Student: An arginine on a target helix meets two of this nanobody's loops at once. The target is a ferrous iron transporter FeoA-like domain-containing protein from Bacillota.

Target sequence: MPLTMASPGKEVKVVDIRDCGDIRRRLLDMGLVNGTAVRVISRNASSLLIGVNHTRLVLDFGLAYRILVQ

Starting nanobody: QVQLQESGGGLVQPGGSLRLSCAASGRIDSDLYMSWFRQAPGKEREFVATAVKNYGILFYADSVQGRFTVSRDNAKNTVYLQMNSLKPEDTAVYYCAITRLPRRAESALYWGQGTQVTVSS

Computed backbone of the complex, before any changes:
């Protein structure tokens, strides 16, 4: 499912990033590789705050939608 | 060749605020990151924050999320670090770097000279 549909507070794992271009490379540089555990912390009107490997990542919903989790 | 100049450091009381700036001279490849790092006395440099050029992606160390805000002005080739609710543990020299990987100091191609931030009563 897209990361934007994950329940807040629940740990999910990255399965894939649905983009072949520069956005995929940027997200991989941030540690969003397959198998990485992520947790949605909060949402606002336009973006998602997630926890990844002792860091926090703020993503626009359009970017977060491209990240598939299970 | 890129030169980085940090500014905005100083002495502030706990709970106070500072805004750091890092201006880059020269061209920076779009593949690279402008990242903030800090180094407290006797410790290794640690990642603080990155704002990714041309994307709505902000990346923070856990220790500063919610208190620090990173931003970027592409027209001025400048990144900012707004530091709120400062704590004594934030005392460090803050460095701007151009890096291949956003949180990996060892991937840095260029470093600024650093700006001292001291949080003390």
């Amino acid at each position: 499912m897209p990361l934007t549909m994950a329940s807040p507070g629940k740990e999910v794992k990255v399965v894939d990033i649905r983009d072949c271009g520069d956005i995929r490379r940027r997200l991989l540089d941030m540690g969003l590789v397959n198998g990485t555990a992520v947790r949605v912390i909060s949402r606002n009107a336009s973006s998602l705050l997630i926890g990844v490997n002792h860091t926090r990542l703020v993503l626009d919903f359009g970017l977060a939608y491209r990240i598939l989790v299970q | 060749q890129v030169q980085l100049q940090e500014s905005g450091g100083g002495l502030v009381q706990p709970g106070g605020s500072l805004r750091l700036s890092c201006a880059a001279s020269g061209r920076i490849d779009s593949d690279l990151y402008m990242s903030w790092f800090r180094q407290a006395p006797g410790k290794e440099r640690e990642f603080v924050a990155t704002a990714v050029k041309n994307y709505g992606i902000l990346f923070y160390a856990d220790s500063v999320q919610g208190r620090f805000t990173v931003s970027r002005d592409n027209a001025k080739n400048t990144v900012y670090l707004q530091m709120n609710s400062l704590k004594p543990e934030d005392t460090a020299v803050y460095y701007c770097a151009i890096t291949r990987l956003p949180r990996r100091a060892e991937s840095a191609l260029y470093w600024g000279q650093g700006t001292q931030v001291t949080v003390s009563s």

Tutor: That is the target's Arg26, numbering sequentially along each chain rather than by an antibody scheme. Every structure and binding outcome here is predicted, not measured.

Student: The binder's Gly56, in CDR2, makes a backbone hydrogen bond with target Asp60. Should we expect G56Y to help?

Tutor: Yes, improvement is expected, and this becomes the current lead. Tyr56 keeps the bond and rests against target Ser47, Val58 and Asp60. Replacing flexible glycine may steady the backbone pairing.

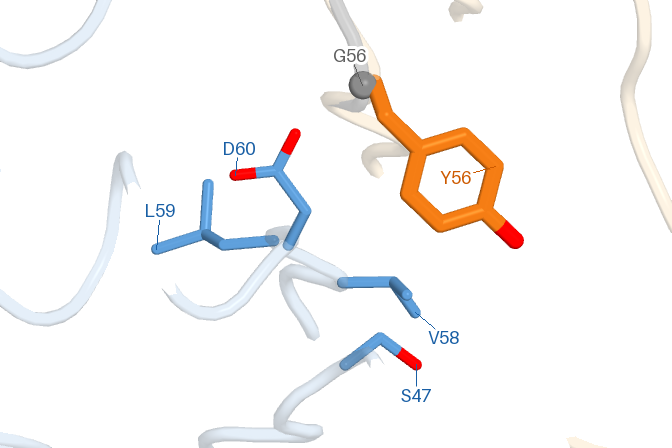
G56Y beside target Ser47, Val58 and Asp60, with the old side chain gray, the new orange and target residues blue. Throughout, dashed lines are the polar contacts of just the one model drawn; the text counts only contacts that most of the models share.

Student: Binder Asp31, in CDR1, bonds through its backbone to target Arg26. Binder Tyr55 hydrogen-bonds to target Asp22 and touches Ile23, Arg26 and Leu63. Would binding suffer with D31Y+Y55K?

Tutor: Yes, predicted binding suffers badly, and no reliable pose emerges. Losing the ring against the helices may be responsible, but neither swap is isolated.

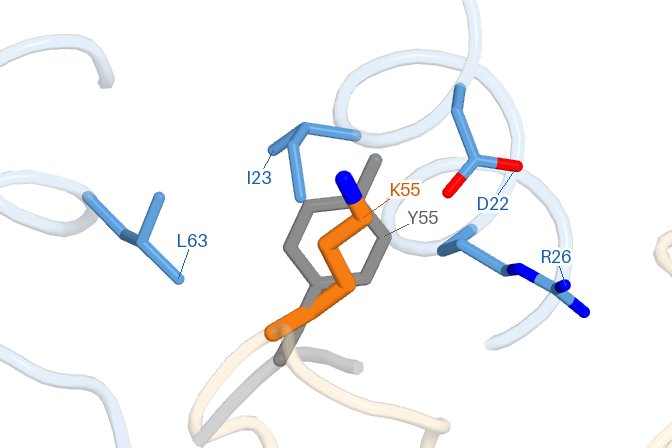
Y55K with target Asp22, Ile23, Arg26 and Leu63.

Student: Val52 in CDR2 leans on target Arg26. Does V52T undermine the current lead?

Tutor: Yes, severely, in the prediction. Threonine only grazes target Arg26 and Met30. It is about valine's size, so its hydroxyl probably suits this spot less than a methyl does.

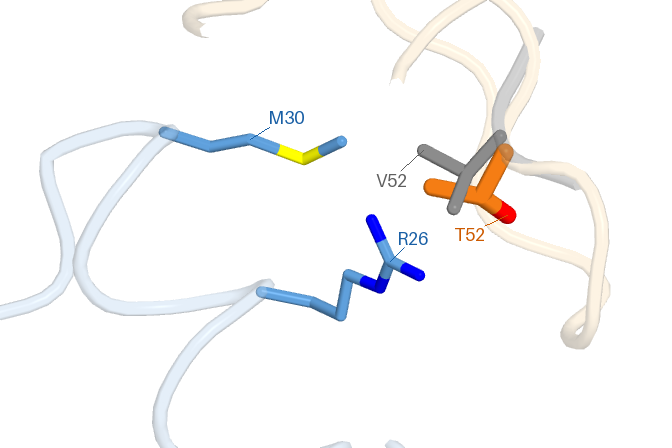
V52T with target Arg26 and Met30.

Student: Binder Tyr56 covers target Ser47, Val58 and Asp60. Does Y56E improve binding?

Tutor: No, modelled binding worsens. Glutamate keeps only the Asp60 contacts, and the two negative charges probably repel. Binder Tyr33 also loses target Met30.

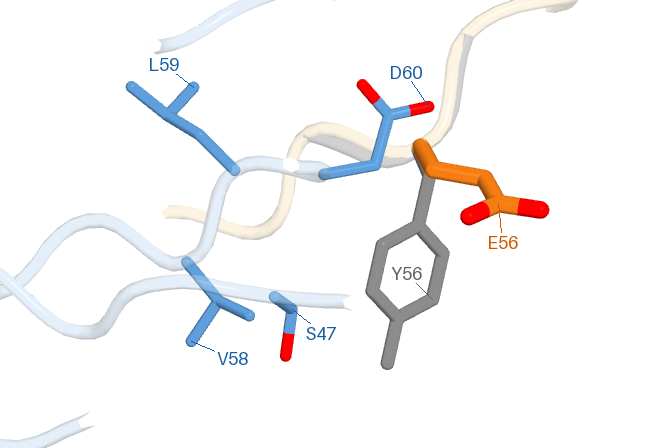
Y56E with target Ser47, Val58 and Asp60.

Student: How does Y56S, replacing that same ring, affect the bound state?

Tutor: Its predicted stability is essentially unaltered, and tyrosine stays. Serine keeps the backbone bond and packing with target Asp60, suggesting that a small uncharged side chain suffices.

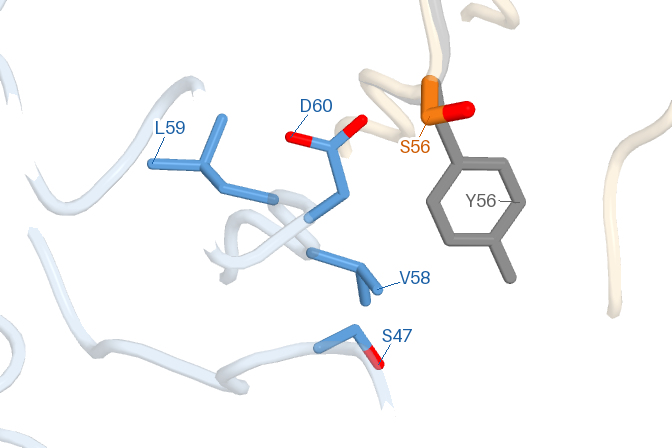
Y56S with target Ser47, Val58 and Asp60.

Student: Arg103 in CDR3 brushes target Met30, Gly31, Asn53 and Thr55. Should we expect a gain from R103S?

Tutor: Yes, a gain is expected, making this the current lead. Serine has no lasting target contact, so the contacts don't explain it.

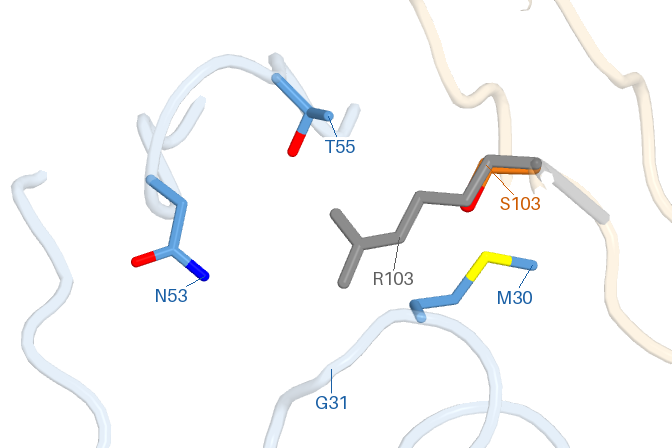
R103S with target Met30, Gly31, Asn53 and Thr55.

Student: Leu58 in CDR2 pairs backbones with target Val58 and packs against it. Would L58G hurt?

Tutor: Yes, computed binding falls sharply. The backbone bond survives, but binder positions 56 and 58 stop packing against Val58. Binder Tyr55 loses target Arg26, and target Met30 trades binder Pro102 for Ile57. Glycine probably loosens the paired strand.

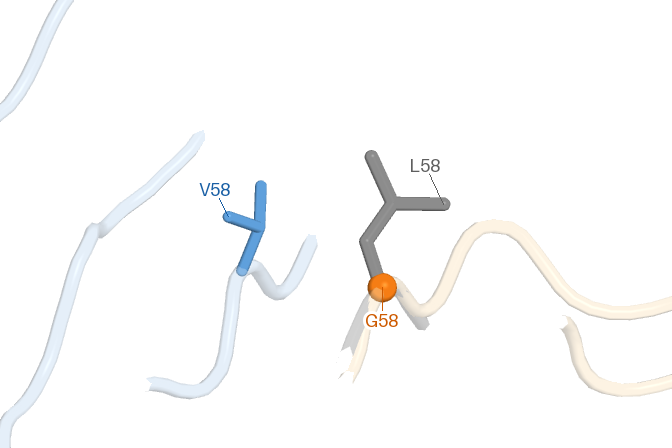
L58G with target Val58.

Student: Binder Asp31 now lies against target Arg25. Does D31Q undermine anything?

Tutor: No, it is predicted to keep pace, and aspartate stays. Glutamine still touches Arg25 and bonds through its backbone to target Arg26, so the negative charge seems dispensable.

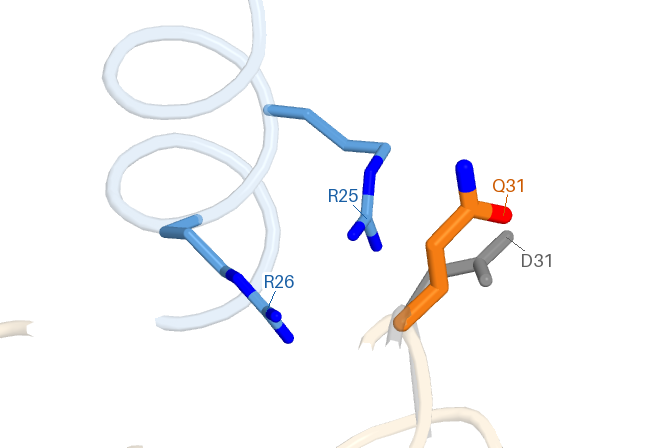
D31Q with target Arg25 and Arg26.

Student: Leu32 in CDR1 skims target Arg26, while Pro102 in CDR3 sits on target Asp29 and Met30. Does L32F+P102V improve binding?

Tutor: No, predicted binding is far worse. Phenylalanine still only skims Arg26. Valine keeps Met30, which binder Ile57 also reaches, but both valine and binder Leu101 miss Asp29. CDR3 may have shifted, though either swap could be responsible.

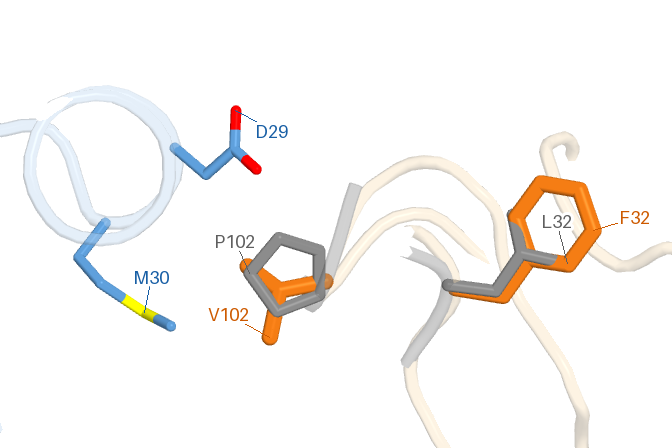
L32F+P102V with target Asp29 and Met30.

Student: Ser30 in CDR1 bonds through its backbone to target Arg26. What does S30N do to the bound state?

Tutor: Very little in the model, so serine stays. Asparagine makes the same bond, which presumably needs no particular side chain.

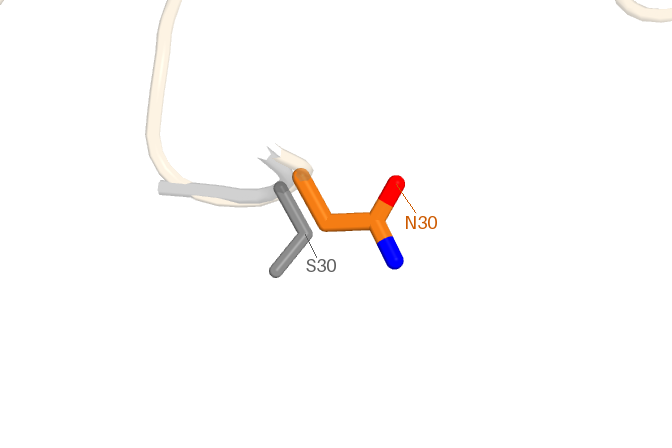
S30N, with no target residue near enough to draw.

Student: Should we expect improvement from P102N alone, replacing the proline on target Asp29 and Met30?

Tutor: No, expect a steep decline. Asparagine keeps Met30 and binder Ile57 gains it, but binder positions 101 and 102 again lose Asp29. Proline's rigid ring probably holds the loop against the helix.

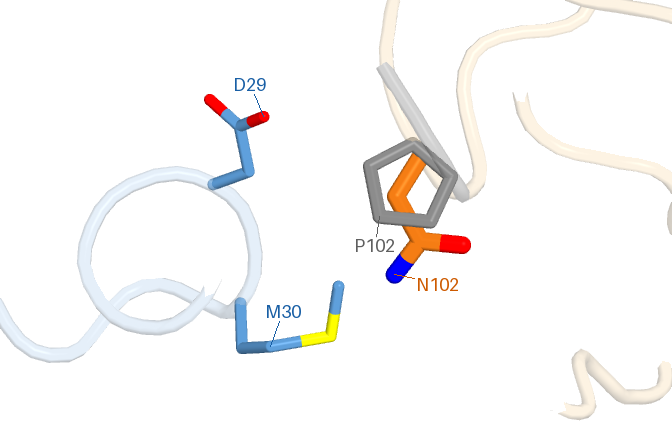
P102N with target Asp29 and Met30.

Student: Binder Tyr33 touches and hydrogen-bonds to target Arg26 and Asp29, near binder Ser30's backbone bond. Would binding suffer with S30Y+Y33F?

Tutor: Yes, greatly, by prediction. Binder Phe33 keeps its packing and adds target Met30, but both hydrogen bonds vanish. Binder Tyr30 takes over packing on target Asp22 from binder Tyr55, and binder Pro102 loses Asp29. The missing hydroxyl is a plausible cause, but so is the added ring.

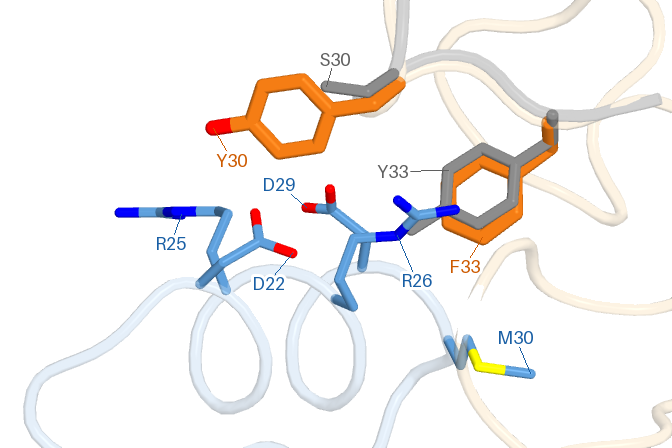
S30Y+Y33F with target Asp22, Arg26, Asp29 and Met30.

Student: In CDR2, Ile57 touches target Leu59 and Leu63, and Phe59 touches target Met30, Thr55 and Leu57. Does I57M+F59L undermine that?

Tutor: No, the design is predicted to build on it and becomes the current lead. Both positions keep their partners, and methionine also reaches target Arg26, Leu27 and Met30. Its flexible chain may better fill the greasy space between helix and strand, though the swaps cannot be credited separately.

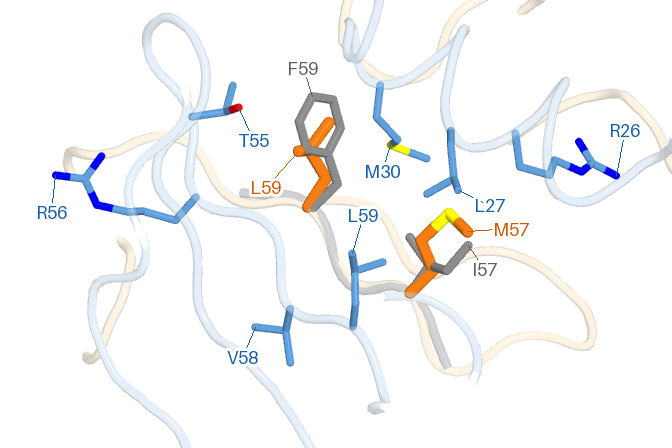
I57M+F59L with target Arg26, Leu27, Met30, Thr55 and Leu59.

Student: Binder Ser30 still bonds to target Arg26. Does S30R improve binding?

Tutor: No, it is computed to be roughly neutral and isn't kept. Binder Asp31 ends up near the like-charged target Asp22, but the backbone bond persists, again suggesting a tolerant position.

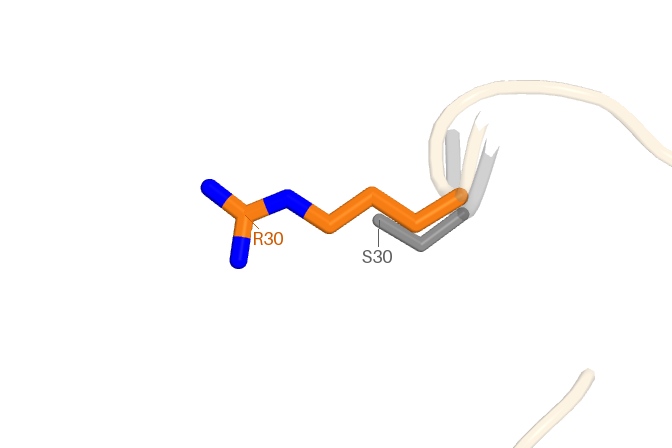
S30R, with no target residue within drawing range.

Student: With binder Leu32 grazing target Arg26, and binder Pro102 on target Asp29 and Met30, how does L32G+P102S affect the bound state?

Tutor: The modelled complex is strongly destabilised. Glycine makes no steady contact, while serine touches Met30 and hydrogen-bonds to Asp29's backbone. That bond may not make up for proline's rigidity, and glycine could also loosen CDR1.

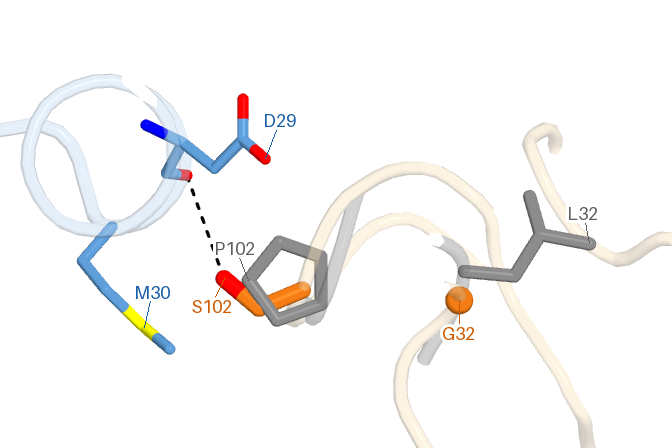
L32G+P102S with target Asp29 and Met30.

Student: Binder Leu58 lies on target Val58, and binder Leu59 on target Met30, Thr55 and Leu57. Should we expect L58I+L59W to help?

Tutor: No, expect a large decline. Tryptophan adds target Val52 and a hydrogen bond to Thr55, while isoleucine keeps only its backbone bond. Lost packing or excess bulk could each explain it.

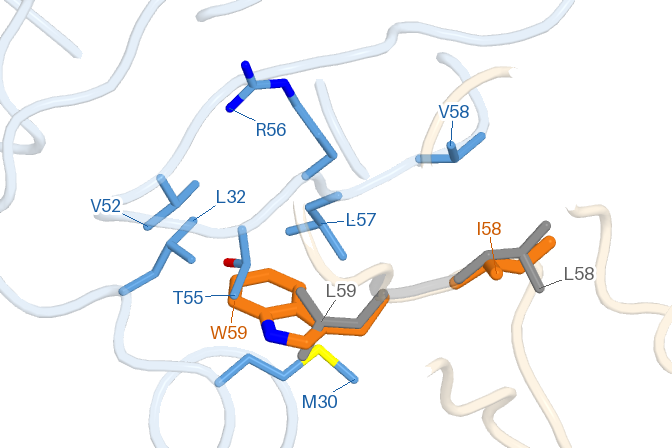
L58I+L59W with target Met30, Val52, Thr55, Leu57 and Val58.

Student: Which design is best overall?

Tutor: The one carrying G56Y+I57M+F59L+R103S, predicted to be far better than the start, with a confidently modelled interface.

Final sequence: QVQLQESGGGLVQPGGSLRLSCAASGRIDSDLYMSWFRQAPGKEREFVATAVKNYYMLLYADSVQGRFTVSRDNAKNTVYLQMNSLKPEDTAVYYCAITRLPSRAESALYWGQGTQVTVSS

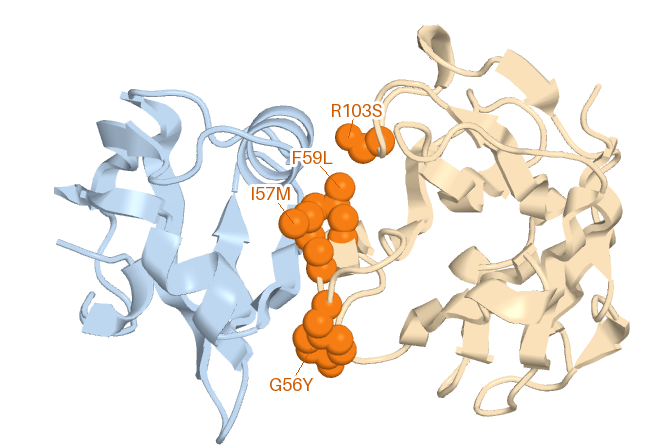
The final complex, with the target pale blue, the binder pale orange and the changed side chains as orange spheres.

Student: So what does this target want from a binder?

Tutor: The predictions favor backbone pairing from binder positions 56, 58 and 60 to target Asp60, Val58 and Arg56. Along that stretch they prefer tyrosine or serine at 56, leucine at 58, and methionine at 57 together with leucine at 59. Framework Asp62 adds a salt bridge to target Arg56, though no swap tests it.

Against the target's helix, they favor keeping the binder's hydrogen-bonding Tyr33 and Tyr55, each changed only in paired swaps, along with nonpolar Val52 and rigid Pro102. Serine is preferred to arginine at binder position 103, and positions 30 and 31 tolerate the polar replacements tried. In the binder, they argue against an acid at 56, threonine at 52, glycine at 58 and giving up the proline at 102.